# Editing a nanobody against a DUF371 protein

The target was a DUF371 domain-containing protein from Archaea.

Target sequence: MEFVIHAKGHENVRALHKTTLEITKETYLTPRGDCIIGVSADKSMQDFPEEFKEKIRKSKRIIVEIEVEGIKDVVIGRGDERLILSHPTDIVIRKSDFICPRTLMIKANKGAKDINREIVEKLKNGANLTFRIIVE

Starting nanobody, numbered sequentially along the chain: QVQLQESGGGLVQPGGSLRLSCAASGSTFGLRSMGWYRQVPGKERELVATITFRGKTYFADSARGRFTISRGNAKNTVYLQMNNLKPEDTAVYYCWSSLWGRSNDDTWGQGTQVTVSS

Computed backbone of the complex, before any changes:
């Protein structure tokens, strides 16, 4: 089962946060937002079908594919029964086990600083981003 | 870390109204997005409404048209006005806050009980 979100880069994407990675429906970004790799997302977790939310909560392996202009990067993490999965704008991947309304998945193998720098450079130039969530 | 204090919960008859308040401590309120989530025992917390630091609002489908959310910047407080309350609105209501641009500053309040019953 998968869910696809389309977002955009922004001139202020830095992708330097060590332990989290974020996309958002908001259009606003300054260099302060160093976990954010995509803005103007077309969907949020509020848009997840209930079946998809249940699969995420029960999954020990969630795959996020990040694709920009044909270059892919992959982040792998897990779900948790306590995930809320309904935040209206923000989606946060966490290397930790911290759960809040913005959390998509925990124990991820990558934060924003771990994303391929070639992707990050394209995002700084405003390139389109595909954020694909795959739950086995 | 910000401290969040909810108030305004209580018992109300169906069709009634309540106004919840969430006061935030400190000097960062102007950069905070705030929201209300609710929880019925045995279920996950669910979105009710959010308001961004720029004033944009978002609602769950169950709240749209009946609830409004606003900011009182002079008092560092976010308000949830709940009208035409139904038994299904019975839950603990939690204030939640995030600091814009930070992923590790999310904070929950302690919750306030709303009970809609005859």
């Amino acid at each position: 089962m998968e869910f696809v979100i389309h977002a955009k880069g922004h001139e202020n994407v830095r992708a330097l946060h060590k332990t989290t990675l974020e996309i958002t429906k908001e259009t606003y970004l300054t260099p302060r937002g160093d976990c954010i790799i995509g803005v103007s997302a077309d969907k949020s977790m509020q848009d997840f079908p209930e079946e998809f939310k249940e699969k995420i909560r029960k999954s020990k392996r969630i795959i996020v594919e990040i694709e920009v202009e044909g270059i892919k990067d992959v982040v792998i993490g897990r779900g948790d029964e306590r995930l809320i999965l309904s935040h209206p704008t923000d989606i946060v991947i966490r290397k930790s086990d911290f759960i809040c309304p913005r959390t998509l998945m925990i124990k991820a193998n990558k934060g924003a600083k771990d994303i391929n720098r070639e992707i990050v450079e394209k995002l700084k130039n405003g390139a389109n981003l595909t954020f694909r969530i795959i739950v086995e | 870390q910000v401290q969040l204090q909810e108030s305004g919960g209580g018992l109300v008859q169906p069709g009634g109204s309540l106004r919840l308040s969430c006061a935030a401590s400190g000097s960062t309120f102007g950069l905070r997005s705030m929201g209300w989530y609710r929880q019925v025992p045995g279920k996950e917390r669910e979105l009710v409404a959010t308001i961004t630091f720029r004033g944009k609002t978002y609602f769950a489908d169950s709240a749209r048209g009946r609830f409004t959310i606003s900011r009182g910047n002079a008092k560092n407080t976010v308000y949830l006005q709940m009208n035409n309350l139904k038994p299904e609105d019975t839950a603990v209501y939690y204030c939640w806050s995030s600091l814009w641009g930070r992923s590790n500053d999310d904070t929950w309040g302690q919750g306030t009980q709303v009970t809609v019953s005859s």

All structures and binding changes were computed predictions, not laboratory measurements.

## Mutant 1: Y58A, F59L and S98R

In the binder's CDR2, Tyr58 hydrogen-bonded to target Glu26 and lay against Pro88 and Thr89, while Phe59 made a backbone hydrogen bond to target Gln46. In CDR3, Ser98 grazed target Arg102.

Together, Y58A, F59L and S98R were predicted to weaken binding greatly, so the starting design remained the reference. No reliable bound structure emerged, and no single edit could be blamed.

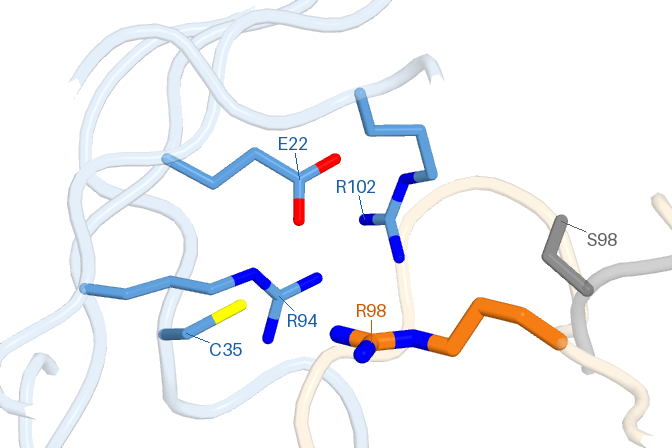
S98R near target Glu22, Cys35, Arg94 and Arg102, with the old side chain gray, the new one orange and target residues blue. Here and below, any dashes link polar atoms that lie close in one sampled model; only those that persist from model to model count as bonds in the text.

## Mutant 2: F53W

F53W enlarged a CDR2 ring that rested on target Tyr28. The predicted interaction kept about the strength of the reference, and the edit was dropped. Trp53 preserved the packing and added a hydrogen bond to Tyr28, which apparently brought little net benefit.

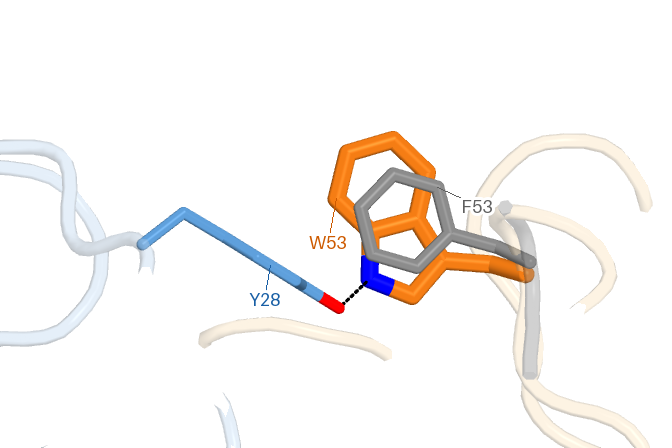
F53W beside target Tyr28.

## Mutant 3: R54K

The neighboring binder residue, Arg54, also leaned on target Tyr28. R54K left the binder's predicted affinity about the same, and the reference stood. Lysine kept both the positive charge and the contact, suggesting that arginine's guanidinium group was dispensable here.

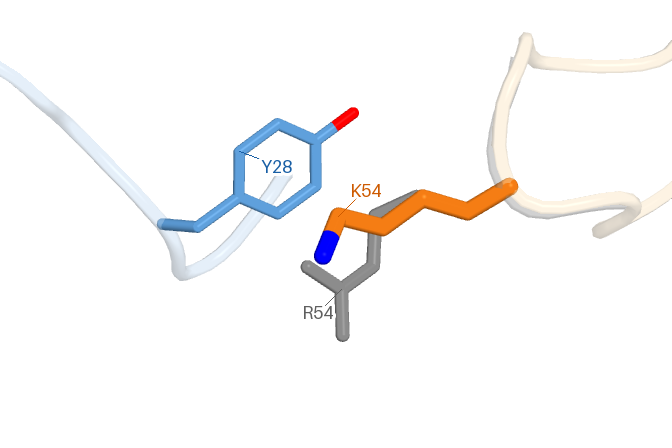
R54K beside target Tyr28.

## Mutant 4: Y58L

Y58L removed the CDR2 phenol that bonded to target Glu26 and covered Pro88 and Thr89. The modelled complex bound less tightly than the reference, so Tyr58 stayed.

Leu58 touched target Gln46 and Pro88 but gave up Glu26 and Thr89. A new salt bridge from binder Arg54 to Glu26 did not compensate. Leucine probably fitted this patch less well than a flat ring.

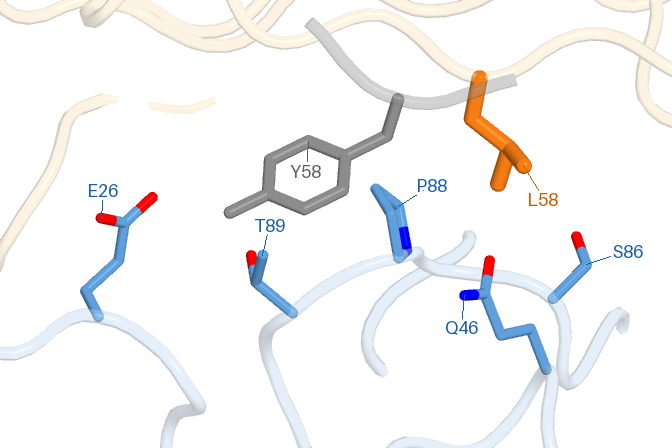
Y58L among target Glu26, Gln46, Ser86, Pro88 and Thr89.

## Mutant 5: S98D

Binder Ser98 only brushed target Arg102. Here S98D lowered predicted binding and was discarded.

Asp98 hydrogen-bonded to target His87 and packed against target Arg102, but it also lay close to target Asp90. Repulsion between the two carboxylates may have outweighed the new contacts. Binder Leu47 also lost its hold on target Pro88.

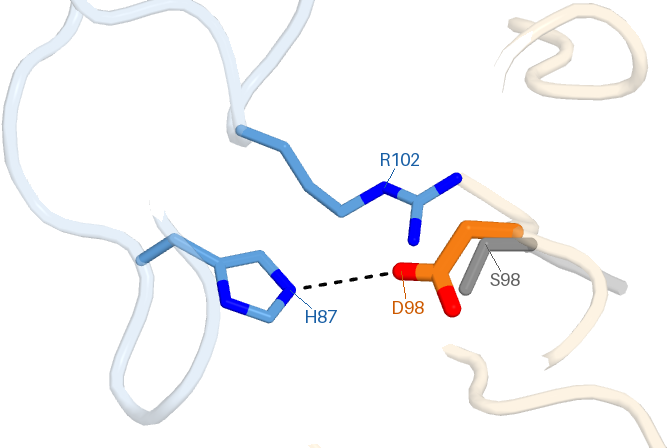
S98D near target His87 and Arg102.

## Mutant 6: R102T

The binder's own Arg102, in CDR3, hydrogen-bonded to the backbone of target Arg32, bringing two positive charges close together. It also made a backbone hydrogen bond to target Arg102. For R102T, the prediction was no clear difference, and the reference stood.

Thr102 kept only the bond to target Arg102. Losing a hydrogen bond and a repulsion together may have balanced out.

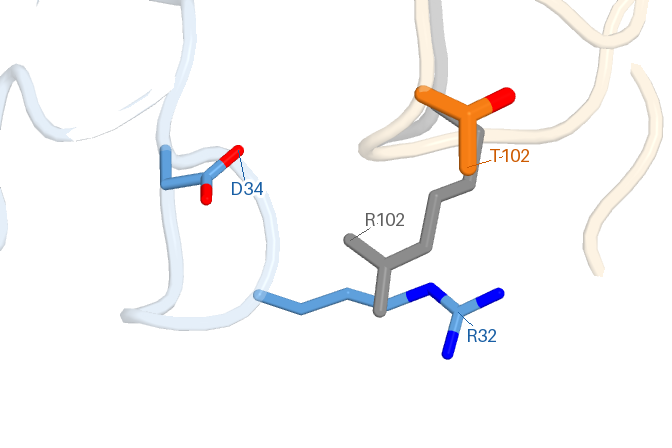
R102T near target Arg32 and Asp34.

## Mutant 7: S98Y, G101Q and R102D

These edits all fell in CDR3, where Ser98 grazed target Arg102, Gly101 skirted target Arg32 through Asp34, and binder Arg102 bonded to Arg32. The set was predicted to leave binding essentially unchanged and was not kept.

Tyr98 hydrogen-bonded to target Asp90, Gln101 bonded to target Tyr28 and Thr30, and Asp102 formed a salt bridge with Arg32. However, binder Phe53 left Tyr28, and Tyr58 lost its bond to target Glu26. Such losses, plus the cost of stripping water from polar groups, may have offset the gains.

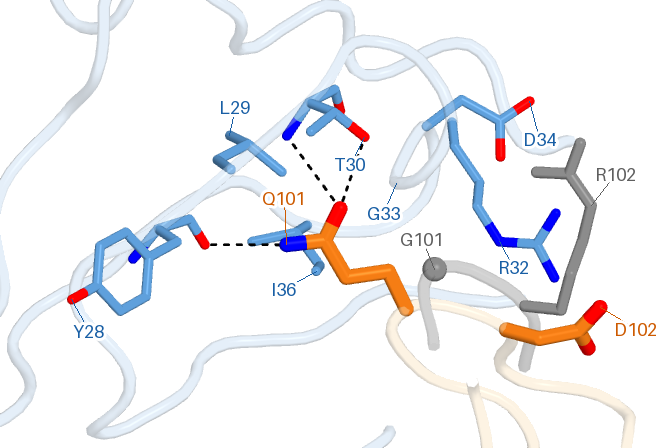
G101Q and R102D near target Tyr28, Leu29, Thr30, Arg32 and Ile36.

## Mutant 8: S98A, W100Y and S103P

In CDR3, Ser98 brushed target Arg102, and Trp100 lay across target Tyr28, Leu29, Thr30 and Arg32. Ser103 hydrogen-bonded to target Thr20 and, through its backbone, to Arg94. With S98A, W100Y and S103P, the predicted interaction gained strength, and this mutant became the reference.

Ala98 packed against target Arg102. Tyr100 settled among target Thr24, Glu26, Tyr28 and Ile36, bonding to the Tyr28 backbone. Pro103 kept the Arg94 bond and touched target His17, Thr20 and Cys35. Binder Leu99 gained a backbone bond to target Arg102, while Tyr58 lost its bond to Glu26. Closer packing and a loop stiffened by proline were plausible causes, but the edits' contributions could not be separated.

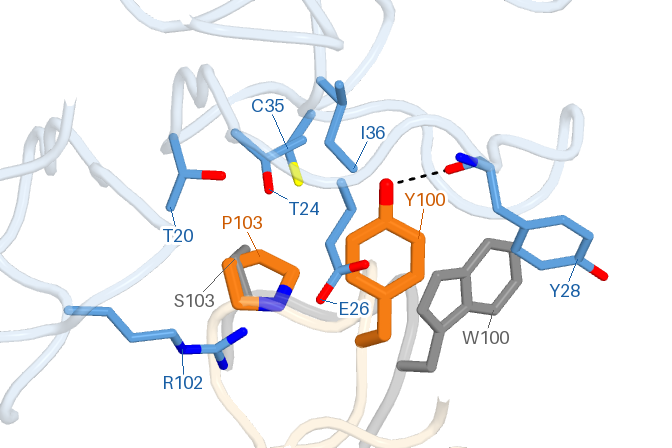
S103P and W100Y among target Thr20, Thr24, Glu26, Tyr28, Cys35 and Ile36.

## Mutant 9: T52N

Thr52, in CDR2, scarcely reached target Glu26 and Thr89. T52N rendered the binder more potent in the prediction and was carried into the reference.

Asn52 hydrogen-bonded to Glu26. Its amide extends farther than threonine's hydroxyl, which probably let it reach the carboxylate that Tyr58 had released.

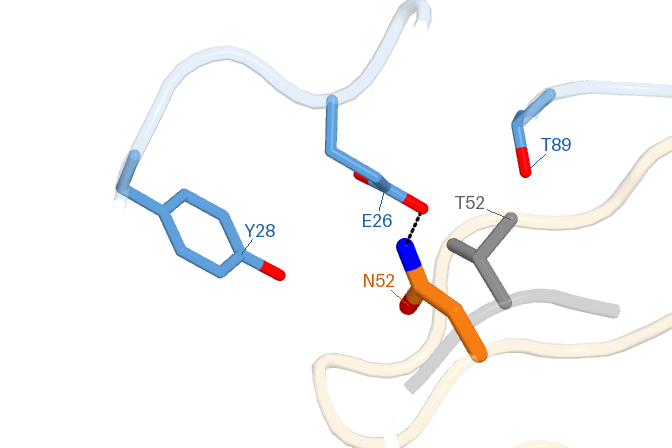
T52N near target Glu26, Tyr28 and Thr89.

## Mutant 10: P103Y

P103Y replaced the CDR3 proline seated against target His17, Thr20 and Cys35. The modelled complex bound far less tightly than the reference, and Pro103 was retained.

Tyr103 added a hydrogen bond to His17 but lost Cys35, and binder Leu99 lost its backbone bond to target Arg102. A bulky residue without proline's constraint may have disturbed the loop's fit.

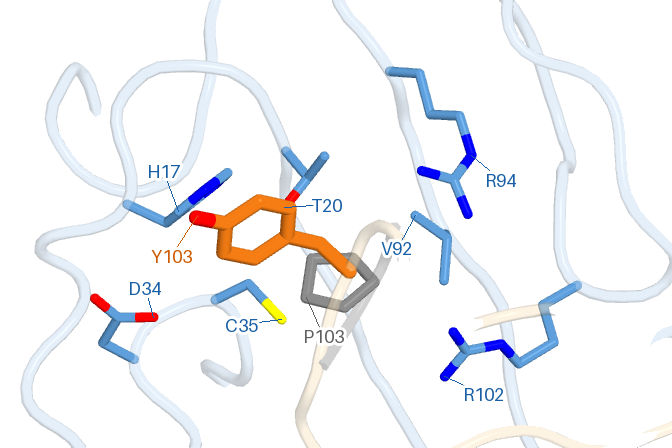
P103Y near target His17, Thr20, Cys35, Arg94 and Arg102.

## Mutant 11: F59E

Binder Phe59 held target Gln46 through a backbone hydrogen bond. Here F59E lowered predicted binding and was rejected.

Glu59 made only glancing contact with Gln46, and binder Leu47 came off target Pro88. The phenyl ring may have helped position this part of the binder, even though the bond came from the backbone.

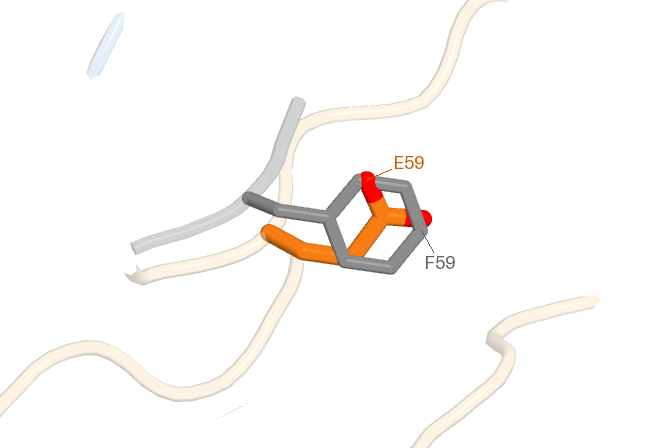
F59E, with no target residue close enough to be drawn.

## Mutant 12: A98E

In the current reference, binder Ala98 touched target Arg102 only lightly. For A98E, the prediction was much weaker binding, so alanine stayed.

Glu98 formed salt bridges with target Arg94 and Arg102, but the binder shifted on the target. Framework Tyr37 lost target Ile84 and Pro101, and Leu47 lost Pro88. Accommodating the charge apparently cost more in packing than the salt bridges returned.

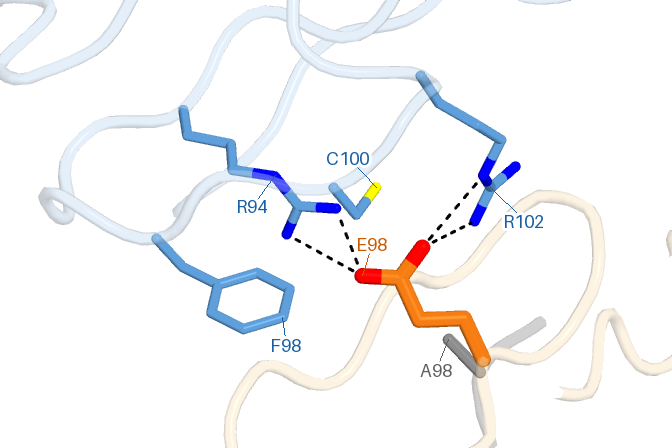
A98E near target Arg94, Phe98, Cys100 and Arg102, with the old binder laid onto the new pose.

## Mutant 13: F53K, Y58N and G101T

Binder Phe53 rested on target Tyr28, Tyr58 covered target Pro88 and Thr89, and Gly101 skirted the target loop around Arg32. The three edits were predicted to weaken binding greatly, and none was kept.

Lys53 still touched Tyr28, and Thr101 met target Arg32 and Gly33, but Asn58 reached only Pro88. Losing two aromatic rings or glycine's flexibility could each have contributed.

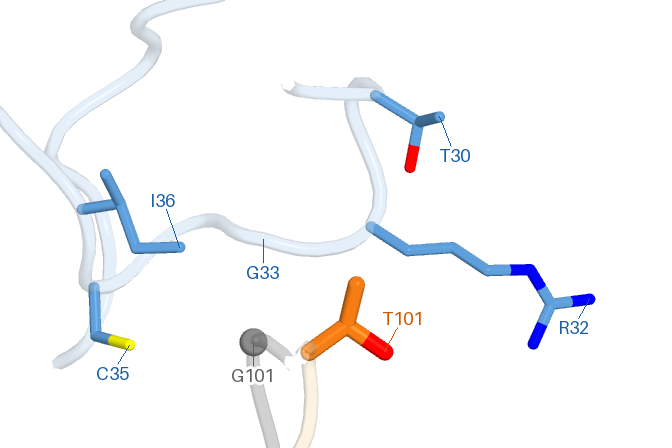
G101T near target Thr30, Arg32, Gly33, Cys35 and Ile36.

## Mutant 14: Y100R

Y100R replaced the CDR3 ring lodged among target Thr24, Glu26, Tyr28 and Ile36. The predicted interaction lost strength against the reference, which kept Tyr100.

Arg100 preserved the bond to the Tyr28 backbone and most of the packing, but missed Thr24. Despite the acidic Glu26 nearby, the site seemed to prefer a ring to a flexible cation.

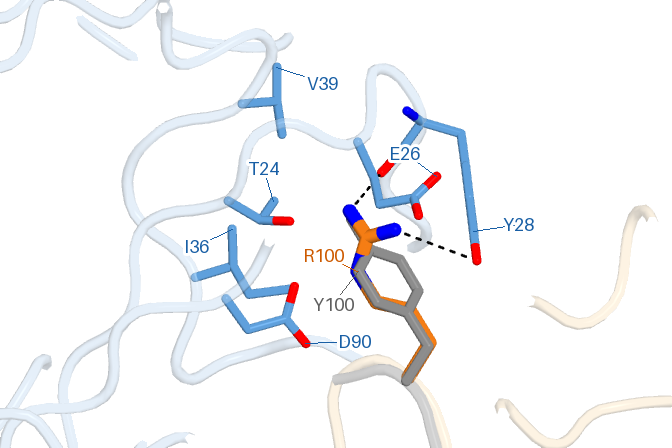
Y100R among target Thr24, Glu26, Tyr28 and Ile36.

## Mutant 15: Y58Q, L99H and R102V

Binder Tyr58 lay on target Pro88 and Thr89, while binder Leu99 and Arg102 both made backbone bonds to target Arg102. Y58Q, L99H and R102V rendered the binder less potent in the prediction, and the reference stood.

Both backbone bonds survived, and His99 added a hydrogen bond to target Arg32. Gln58 lost Thr89, as leucine and asparagine had, making it a plausible but unproven cause.

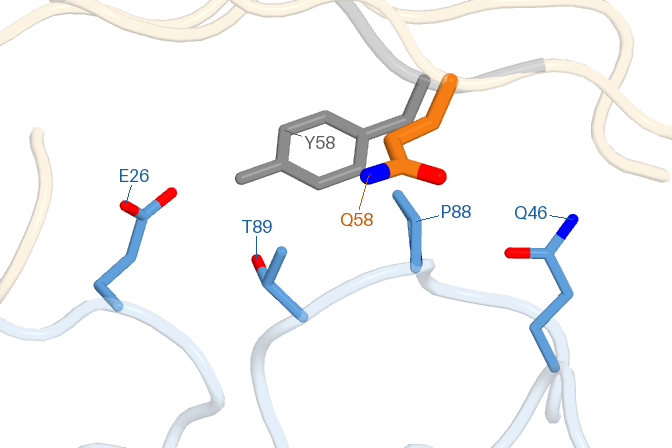
Y58Q near target Glu26, Gln46, Pro88 and Thr89.

## Mutant 16: Y58L, Y100H and D106Q

Binder Tyr58 covered target Pro88 and Thr89, and Tyr100 reached target Thr24, Glu26, Tyr28 and Ile36. Asp106, in CDR3, touched target Cys100 and formed a salt bridge with target Arg102. With all three replaced, the modelled complex bound far less tightly, and the mutant was discarded.

Leu58 lost Thr89, His100 lost Thr24 and Ile36, and Gln106 traded its contacts for one with target Phe98. Y58L had been unfavorable alone, and the other losses probably added to the damage.

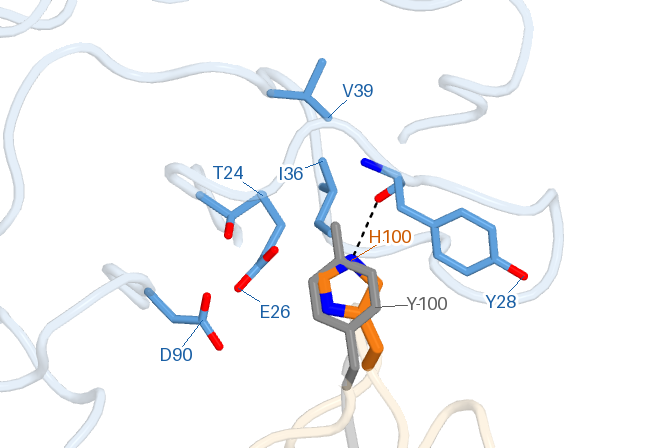
Y100H among target Thr24, Glu26, Tyr28 and Ile36.

## Mutant 17: T50P

Thr50, in CDR2, sat against target Pro88. Here T50P lowered predicted binding and was dropped.

Pro50 kept that contact, but framework Leu47 slid from Pro88 to target Ser86, and Tyr37 lost target Ile84. Proline lacks a backbone amide hydrogen and may have distorted the binder's strand.

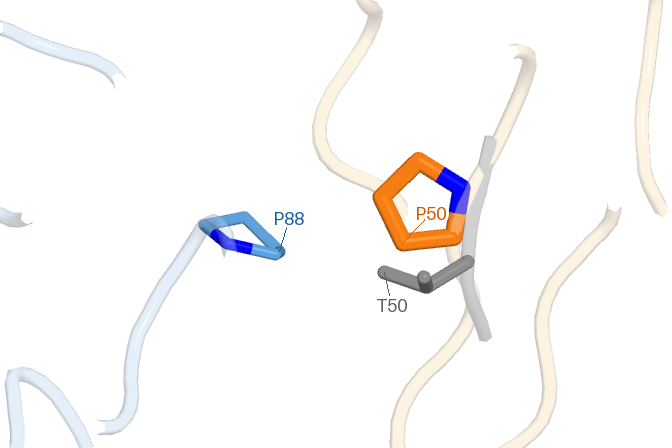
T50P beside target Pro88.

## Mutant 18: L99S

Leu99, in CDR3, engaged target Arg102 through its backbone alone. For L99S, the prediction was stronger binding, and the mutant became the reference.

Ser99 kept the same bond, so its own contacts did not explain the gain. Elsewhere, binder Arg45, Leu47 and Phe53 picked up target Ile84, Ser86 and Glu26, respectively, while Thr50 left Pro88. The smaller side chain may have let the interface settle differently.

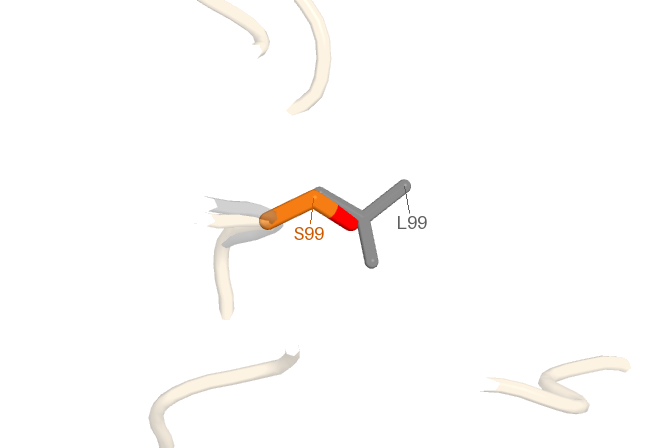
L99S, with no target residue close enough to be drawn.

## The final design and what the target favored

The best design was mutant 18, which carried T52N, S98A, L99S, W100Y and S103P. It was predicted to bind far better than the start, with a confidently modelled interface.

Final sequence: QVQLQESGGGLVQPGGSLRLSCAASGSTFGLRSMGWYRQVPGKERELVATINFRGKTYFADSARGRFTISRGNAKNTVYLQMNNLKPEDTAVYYCWSASYGRPNDDTWGQGTQVTVSS

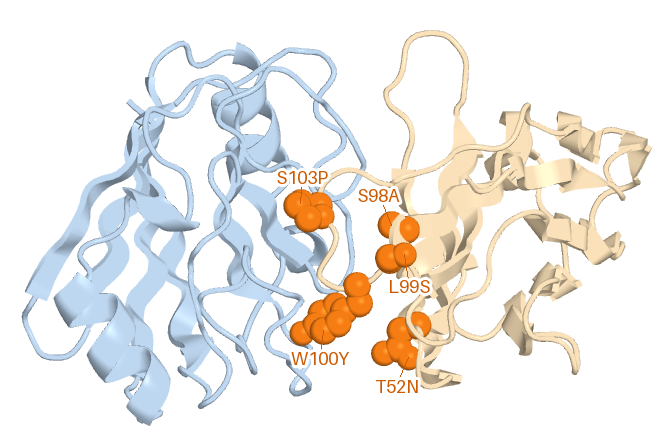
The final complex, with the target pale blue, the binder pale orange and side chains that differ from the start as orange spheres.

In CDR3, the predictions favored tyrosine at position 100, reaching target Thr24 and Ile36, and compact proline at 103, against target Thr20 and Cys35. They also favored an uncharged residue such as alanine at 98 and a small serine at 99. Binder Asp105 and Asp106 paired with target Arg102, though neither was tested alone.

In CDR2, the predictions favored asparagine at 52 as a donor to target Glu26, tyrosine at 58 over target Pro88 and Thr89, and phenylalanine at 59. Binder positions 53, 54 and 102 tolerated the single edits tried. The unedited Tyr37 and Trp108 of the framework covered target Ile84 and Pro101, supported by Leu47 on target Pro88 and Trp96 on target His87.

The predictions disfavored charge at binder position 98, glutamate at 59, proline at 50, a bulky ring at 103, and every tested replacement of Tyr58 or Tyr100. They gave no reward for new salt bridges that came at the expense of existing packing.